How does a small antibody domain hold a patch of protein that mixes oil with charge? This site on electron transfer flavoprotein subunit beta offers methionines, leucines and prolines alongside arginines and acidic residues, on both strands and loops. A binder must cover the nonpolar surface without stranding polar groups away from water.

Target sequence: MSEKFIVMTYRKNRGNLVPGEMRQASNPISAERIAGAMAPRFAGVAAYAVQVDEETGDMTEPRLLARHGEIADLLAA

Starting nanobody: EVQLVESGGGLVQAGESLRLSCAASGSKYPILSMGWYRQPPGKQREGVAAIVLSVLPVYAESVKGRFAISKANAKNTVYLQMNSLRPEDTAVYYCKVIDEEGDYWGQGTQVTVSS

Residues are numbered sequentially along each chain, with no antibody numbering scheme. Every edit is to the nanobody and is made on the current lead, initially the starting design. Structures and binding effects alike are computed rather than measured, and may be mistaken.

## Trial 1

V55S/L56F changes two neighbors in CDR2. V55 rests against target M22 and M59, and L56 against target M8 and P62. The variant ranks about level with the current lead and is not kept. F56 reaches further, adding target M22, Y48, V50 and L74, while S55 only grazes the methionines. A gain at one position may offset a loss at the other.

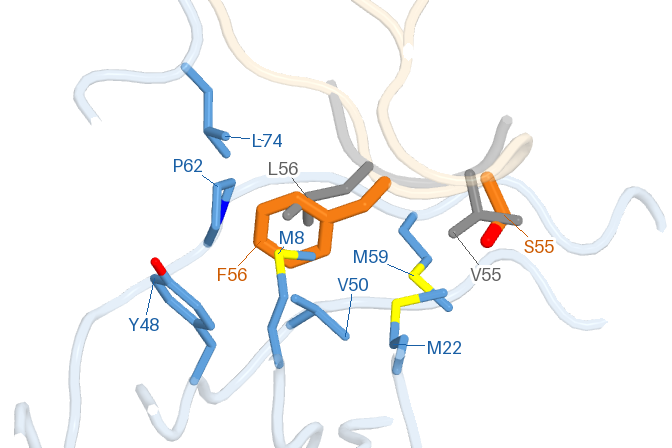
V55S/L56F beside target M8, M22, Y48, M59 and P62, with old side chains gray, new ones orange and target residues blue. The close-ups each come from a single predicted structure, whose polar contacts are dashed; the description keeps to bonds found in a majority of the models.

## Trial 2

V52I/V55M enlarges two CDR2 valines. V52 contacts target M8, P19 and L74, and V55 lies on target M22 and M59. Predicted affinity is essentially unchanged, so the current lead stands. I52 keeps the same partners, while M55 retains only M22. The added bulk appears to fit without earning anything.

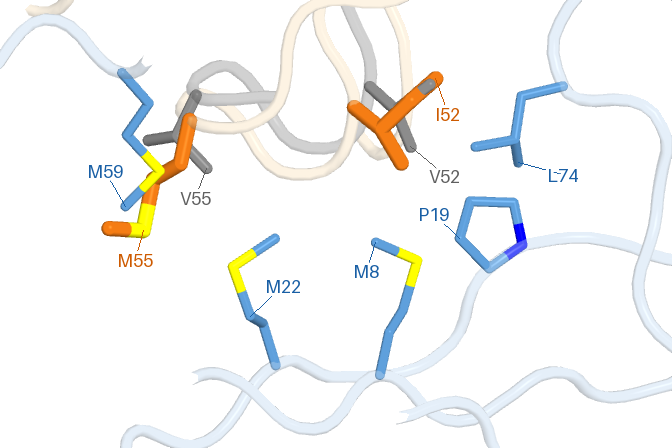
V52I/V55M with target M8, P19, M22, M59 and L74.

## Trial 3

L53I/V55L/L56V/V58F reshapes much of CDR2. L53 touches target M8, P19 and E21, V55 and L56 cover the patch around target M59 and P62, and V58 meets target L74 and L75. The variant ranks lower, and its placement on the target is uncertain. All the replacements are hydrophobic, which suggests that shape matters too, though no single edit can be blamed.

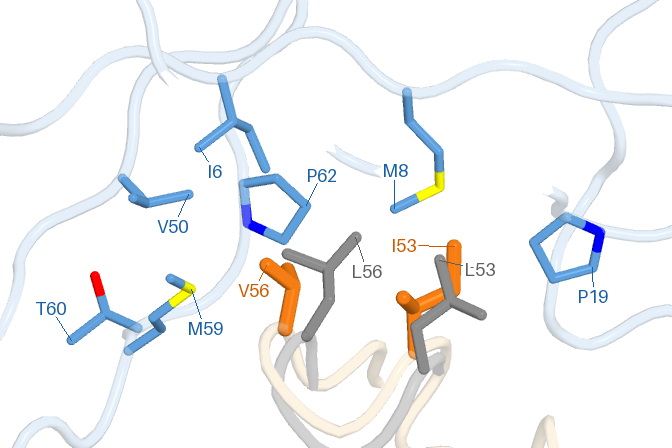
L53I and L56V, overlaid on the earlier pose, near target M8, P19, M59 and P62.

## Trial 4

L32V/L56I alters the CDR1 leucine that touches target V18 and the CDR2 leucine on target M8 and P62. Predicted affinity is lower, with no dependable model of the complex. Both replacements branch next to the backbone, and either might fit less well than leucine.

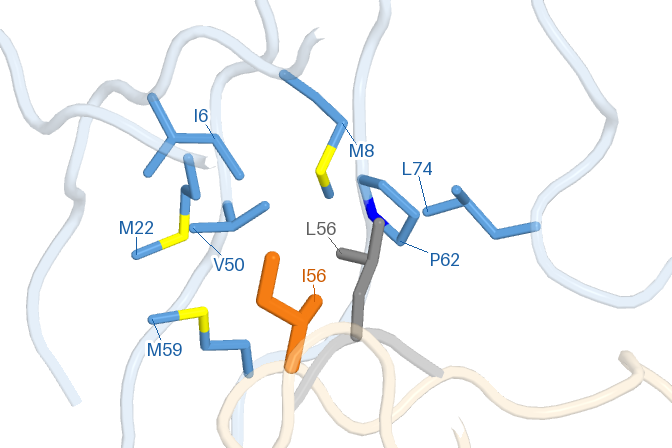
L56I among target M8, M22, V50, M59 and P62.

## Trial 5

In L32I/V52D/L56I/Y59R, the same two leucines change along with V52, which sits against target M8, P19 and L74, and Y59, which brushes target E61 and L75. This design ranks lower and cannot be positioned reliably. Burying aspartate among nonpolar groups is one plausible cost, since a carboxylate needs water or a polar partner.

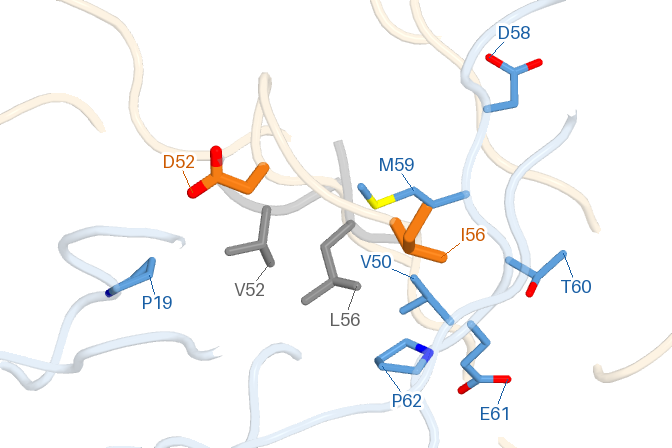
V52D and L56I, superimposed on the earlier pose, with target P19, V50, M59 and P62.

## Trial 6

V52T/L53E/L56P/E100D replaces the CDR2 residues that surround target M8. It also shortens CDR3's E100, which forms a salt bridge with target R11 and a backbone hydrogen bond to target N13. The result is lower predicted affinity and an unresolved binding mode. Lost hydrophobic surface could explain this, as could proline's constraint on the loop or the shorter acid.

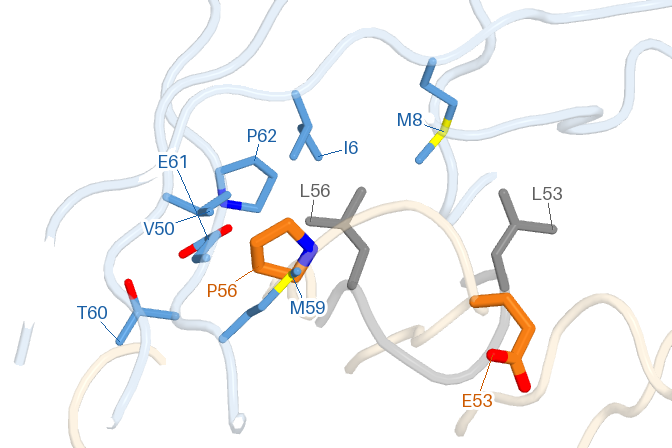
L53E and L56P, placed in the earlier pose, near target M8, V50, M59 and P62.

## Trial 7

L53E/L56S makes polar residues of two leucines that share target M8, with L53 also touching target P19 and E21, and L56 target P62. The pair ranks lower, and its geometry remains in doubt. Removing both leucines probably uncovers the nonpolar patch, and the new glutamate may be repelled by target E21.

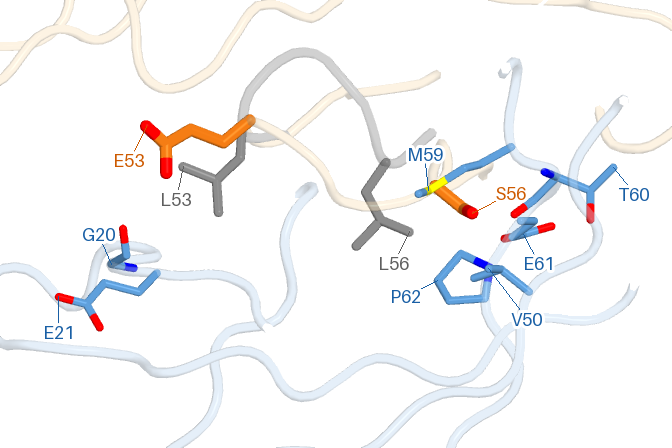
L53E/L56S, overlaid on the earlier pose, with target G20, E21, M59 and P62.

## Trial 8

V58I/E101Q extends the CDR2 valine on target L74 and L75 and neutralizes a CDR3 glutamate that has no persistent partner. Predicted affinity is higher, and this design becomes the current lead. I58 stays on both leucines, while Q101 makes a backbone hydrogen bond to target R14. Fuller packing, the new bond or both may be responsible.

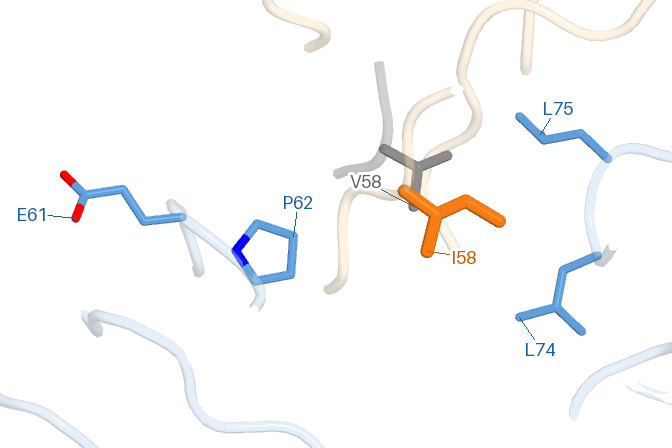
V58I beside target E61, P62, L74 and L75.

## Trial 9

I98F/E100Q acts on CDR3, where I98 lightly touches target V18 and E100 engages target R11 and N13. It ranks lower than the current lead, without a trustworthy pose. Glutamine cannot form a salt bridge, and phenylalanine may crowd its surroundings, but the two effects cannot be separated.

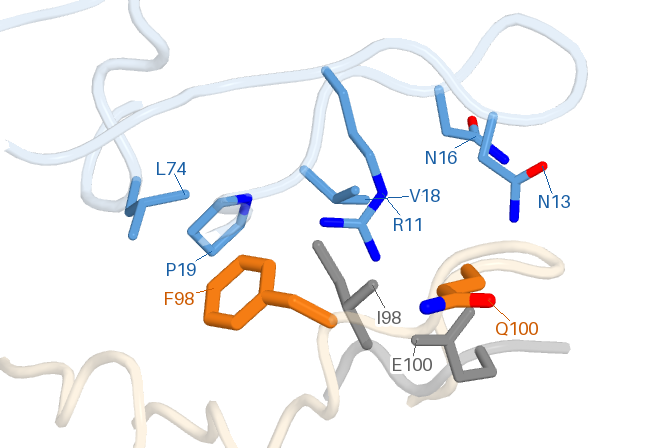
I98F/E100Q with target R11, N13, N16 and V18.

## Trial 10

E100D, on its own, takes one methylene from the acid paired with target R11 and N13. Predicted affinity comes out lower. D100 keeps the salt bridge and still hydrogen-bonds to N13, while binder L56 loses a contact with target I6. The shorter reach may shift the nanobody slightly, although the local contacts do not clearly explain the drop.

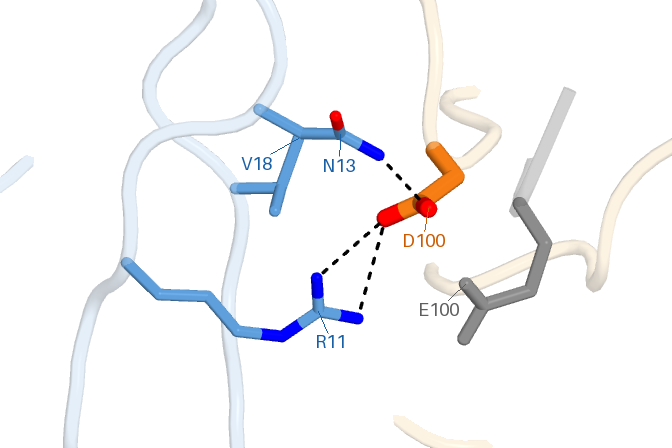
E100D beside target R11, N13 and V18.

## Trial 11

A50P/L53A/V55P/D103E spans CDR2 and CDR3. A50 and D103 only skim target L75 and N16, respectively. L53 covers target M8 and P19, and V55 touches target M22 and M59, sharing a backbone hydrogen bond with the latter. The variant ranks lower, and how it would sit is unclear. Alanine gives up packing surface, and prolines, which lack an amide hydrogen, may disrupt the backbone pairing.

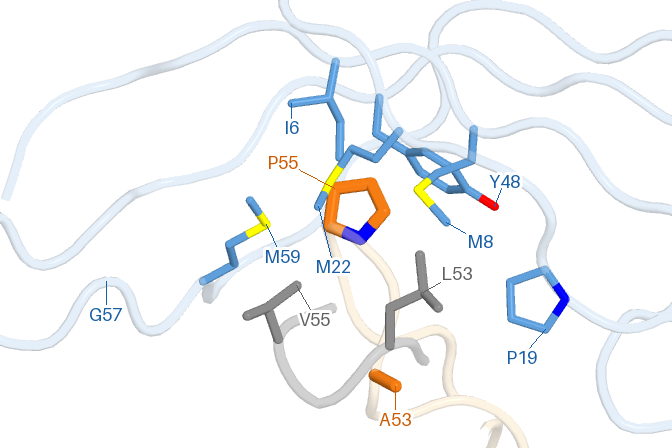
L53A and V55P, set onto the earlier pose, with target M8, P19, M22 and M59.

## Trial 12

Y59W enlarges a CDR2 aromatic residue that makes only glancing contact with target L75. The edit gives lower predicted affinity and no reliable pose. So slight an original contact does not explain the loss, though the larger ring might disturb its neighbors.

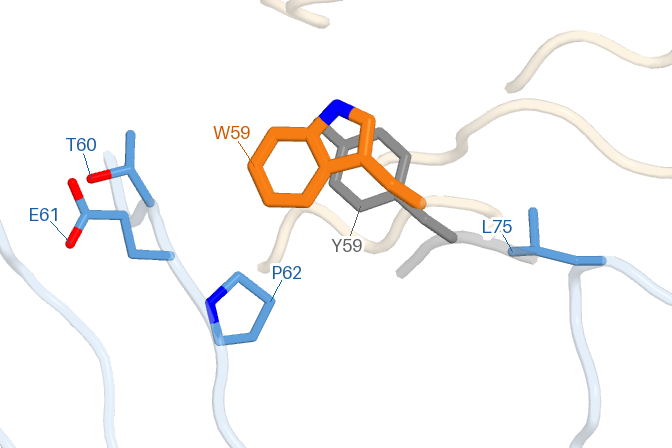
Y59W near target T60, E61, P62 and L75.

## Trial 13

I58K/K96T changes the isoleucine on target L74 and L75 and the CDR3 lysine that hydrogen-bonds to target N16. This variant ranks far lower, and its orientation is uncertain. Placing a charge against the leucines is likely to be costly, and losing the bond to N16 may add to the penalty.

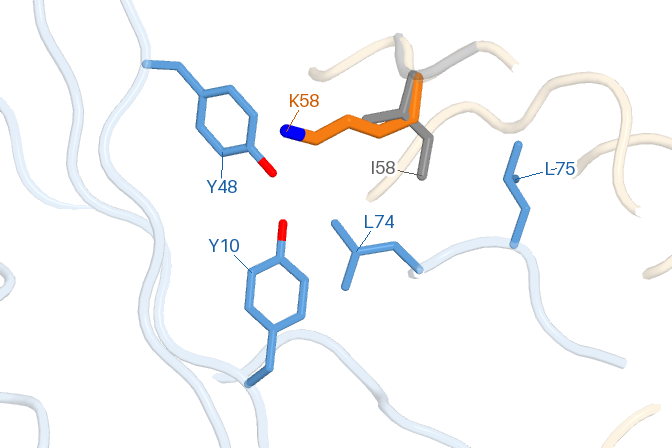
I58K, superimposed on the earlier pose, with target Y10, Y48, L74 and L75.

## Trial 14

P57L replaces the CDR2 proline lying against target M59 and P62. Predicted affinity is far higher, making this the current lead. L57 contacts target D58 and T60, and its main chain hydrogen-bonds to that of target M59. Nearby, binder L53 gains target G20, L56 regains target P62, and K64 forms a salt bridge with target E61. Removing proline frees an amide hydrogen, which probably lets CDR2 pair more closely with the target strand.

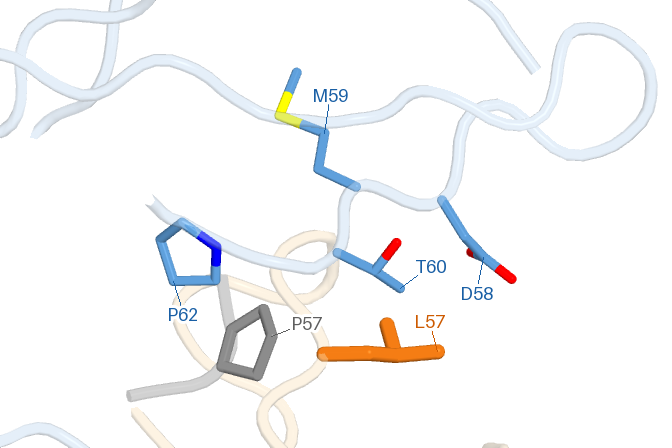
P57L alongside target D58, M59, T60 and P62.

## Trial 15

I58Y puts an aromatic ring in place of the isoleucine that now touches target P62, L74 and L75. The design ranks far lower. Y58 has the same partners, while binder L53 loses target G20. The contacts alone hardly account for so large a fall, but a rigid ring with a polar tip may suit this space poorly.

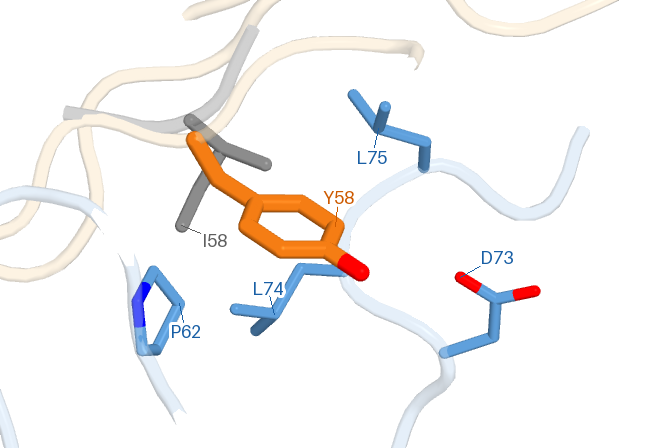
I58Y with target P62, D73, L74 and L75.

## Trial 16

L57Y/Y59S alters L57, which touches target D58 and T60 and pairs with the backbone of target M59, and Y59, at the fringe of target L75. Predicted affinity hardly moves, and the current lead is retained. Y57 loses T60 but keeps D58 and the backbone bond, while S59 still grazes L75. This supports the idea that position 57 works largely through its main chain.

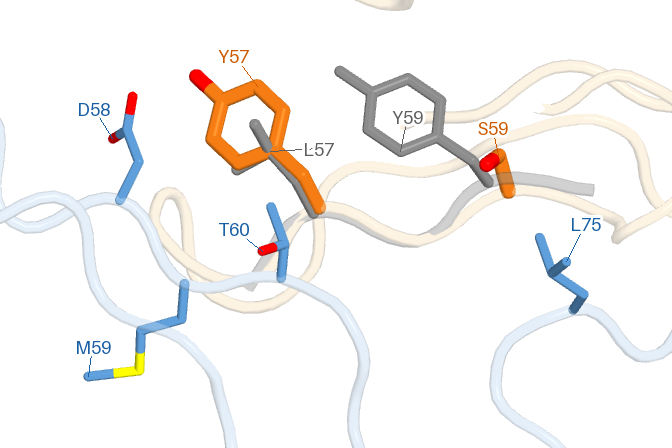
L57Y/Y59S near target D58, M59, T60 and L75.

## Trial 17

S33L/V55T/L57K/E100D involves all three CDRs. S33 has no lasting contact, V55 lies on target M22 and M59, L57 touches target D58 and T60, and E100 engages target R11 and N13. The combination ranks higher and becomes the current lead.

L33 now reaches target L74. T55 keeps both methionines but loses its backbone bond to M59, whereas K57 keeps its own and adds a salt bridge to target D58. D100 holds R11 but not N13. In the framework, Y37 gains a hydrogen bond to the backbone of target L74 and R45 meets target A77, while K64 loses its salt bridge. Since E100D alone ranks lower, the other edits probably supply the gain, though none is isolated.

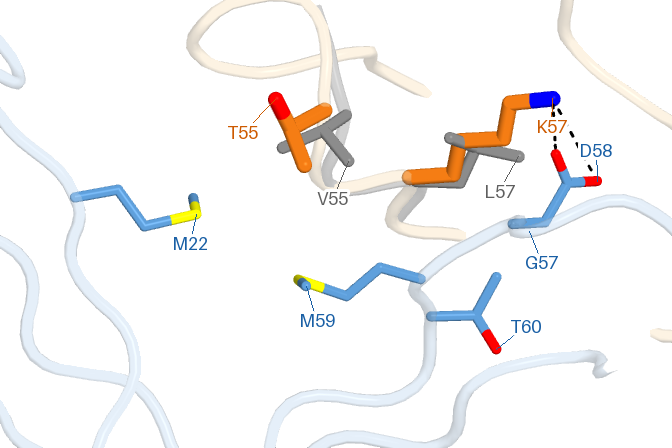
V55T and L57K with target M22, G57, D58, M59 and T60.

## What the target wants

The design from trial 17 is the best overall. It carries S33L/V55T/P57K/V58I/E100D/E101Q, ranks far higher than the start and has a confidently modelled interface.

Final nanobody: EVQLVESGGGLVQAGESLRLSCAASGSKYPILLMGWYRQPPGKQREGVAAIVLSTLKIYAESVKGRFAISKANAKNTVYLQMNSLRPEDTAVYYCKVIDDQGDYWGQGTQVTVSS

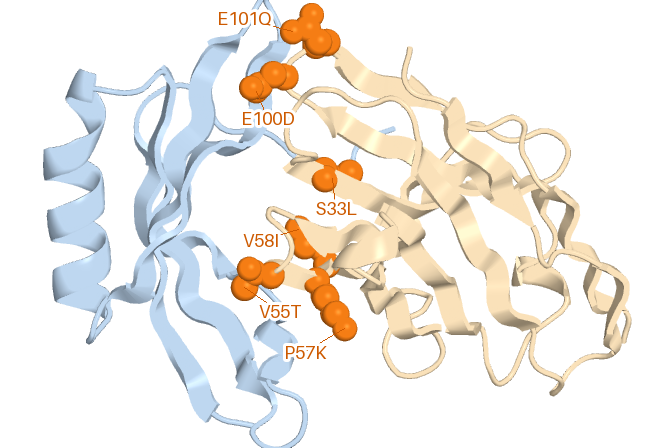
The final complex, with the target pale blue, the nanobody pale orange and side chains that differ from the start as orange spheres.

The predictions favor a hydrophobic CDR2 laid along the target strand at D58 to T60. Binder V52 and L53 cover target M8 and P19, and L56 lies on target M59, T60 and P62. Position 55 accepts several side chains, at least in combination with other edits. Position 57 is best with a residue that can donate a backbone hydrogen bond to target M59, and lysine there can also pair with target D58. Position 58 favors a compact aliphatic residue such as isoleucine against target P62, L74 and L75.

Around this core, the favored design has leucines at 32 and 33 on target V18 and L74, framework Y37 against target L74 to A77, and an acid at 100 facing target R11. Glutamate is preferred there in the only direct comparison.

The predictions argue against proline at 57, tyrosine at 58 and tryptophan at 59. Less directly, because those edits come in groups, they also disfavor charges at 52, 53 or 58, small or beta-branched residues at 56, and loss of the charge at 100.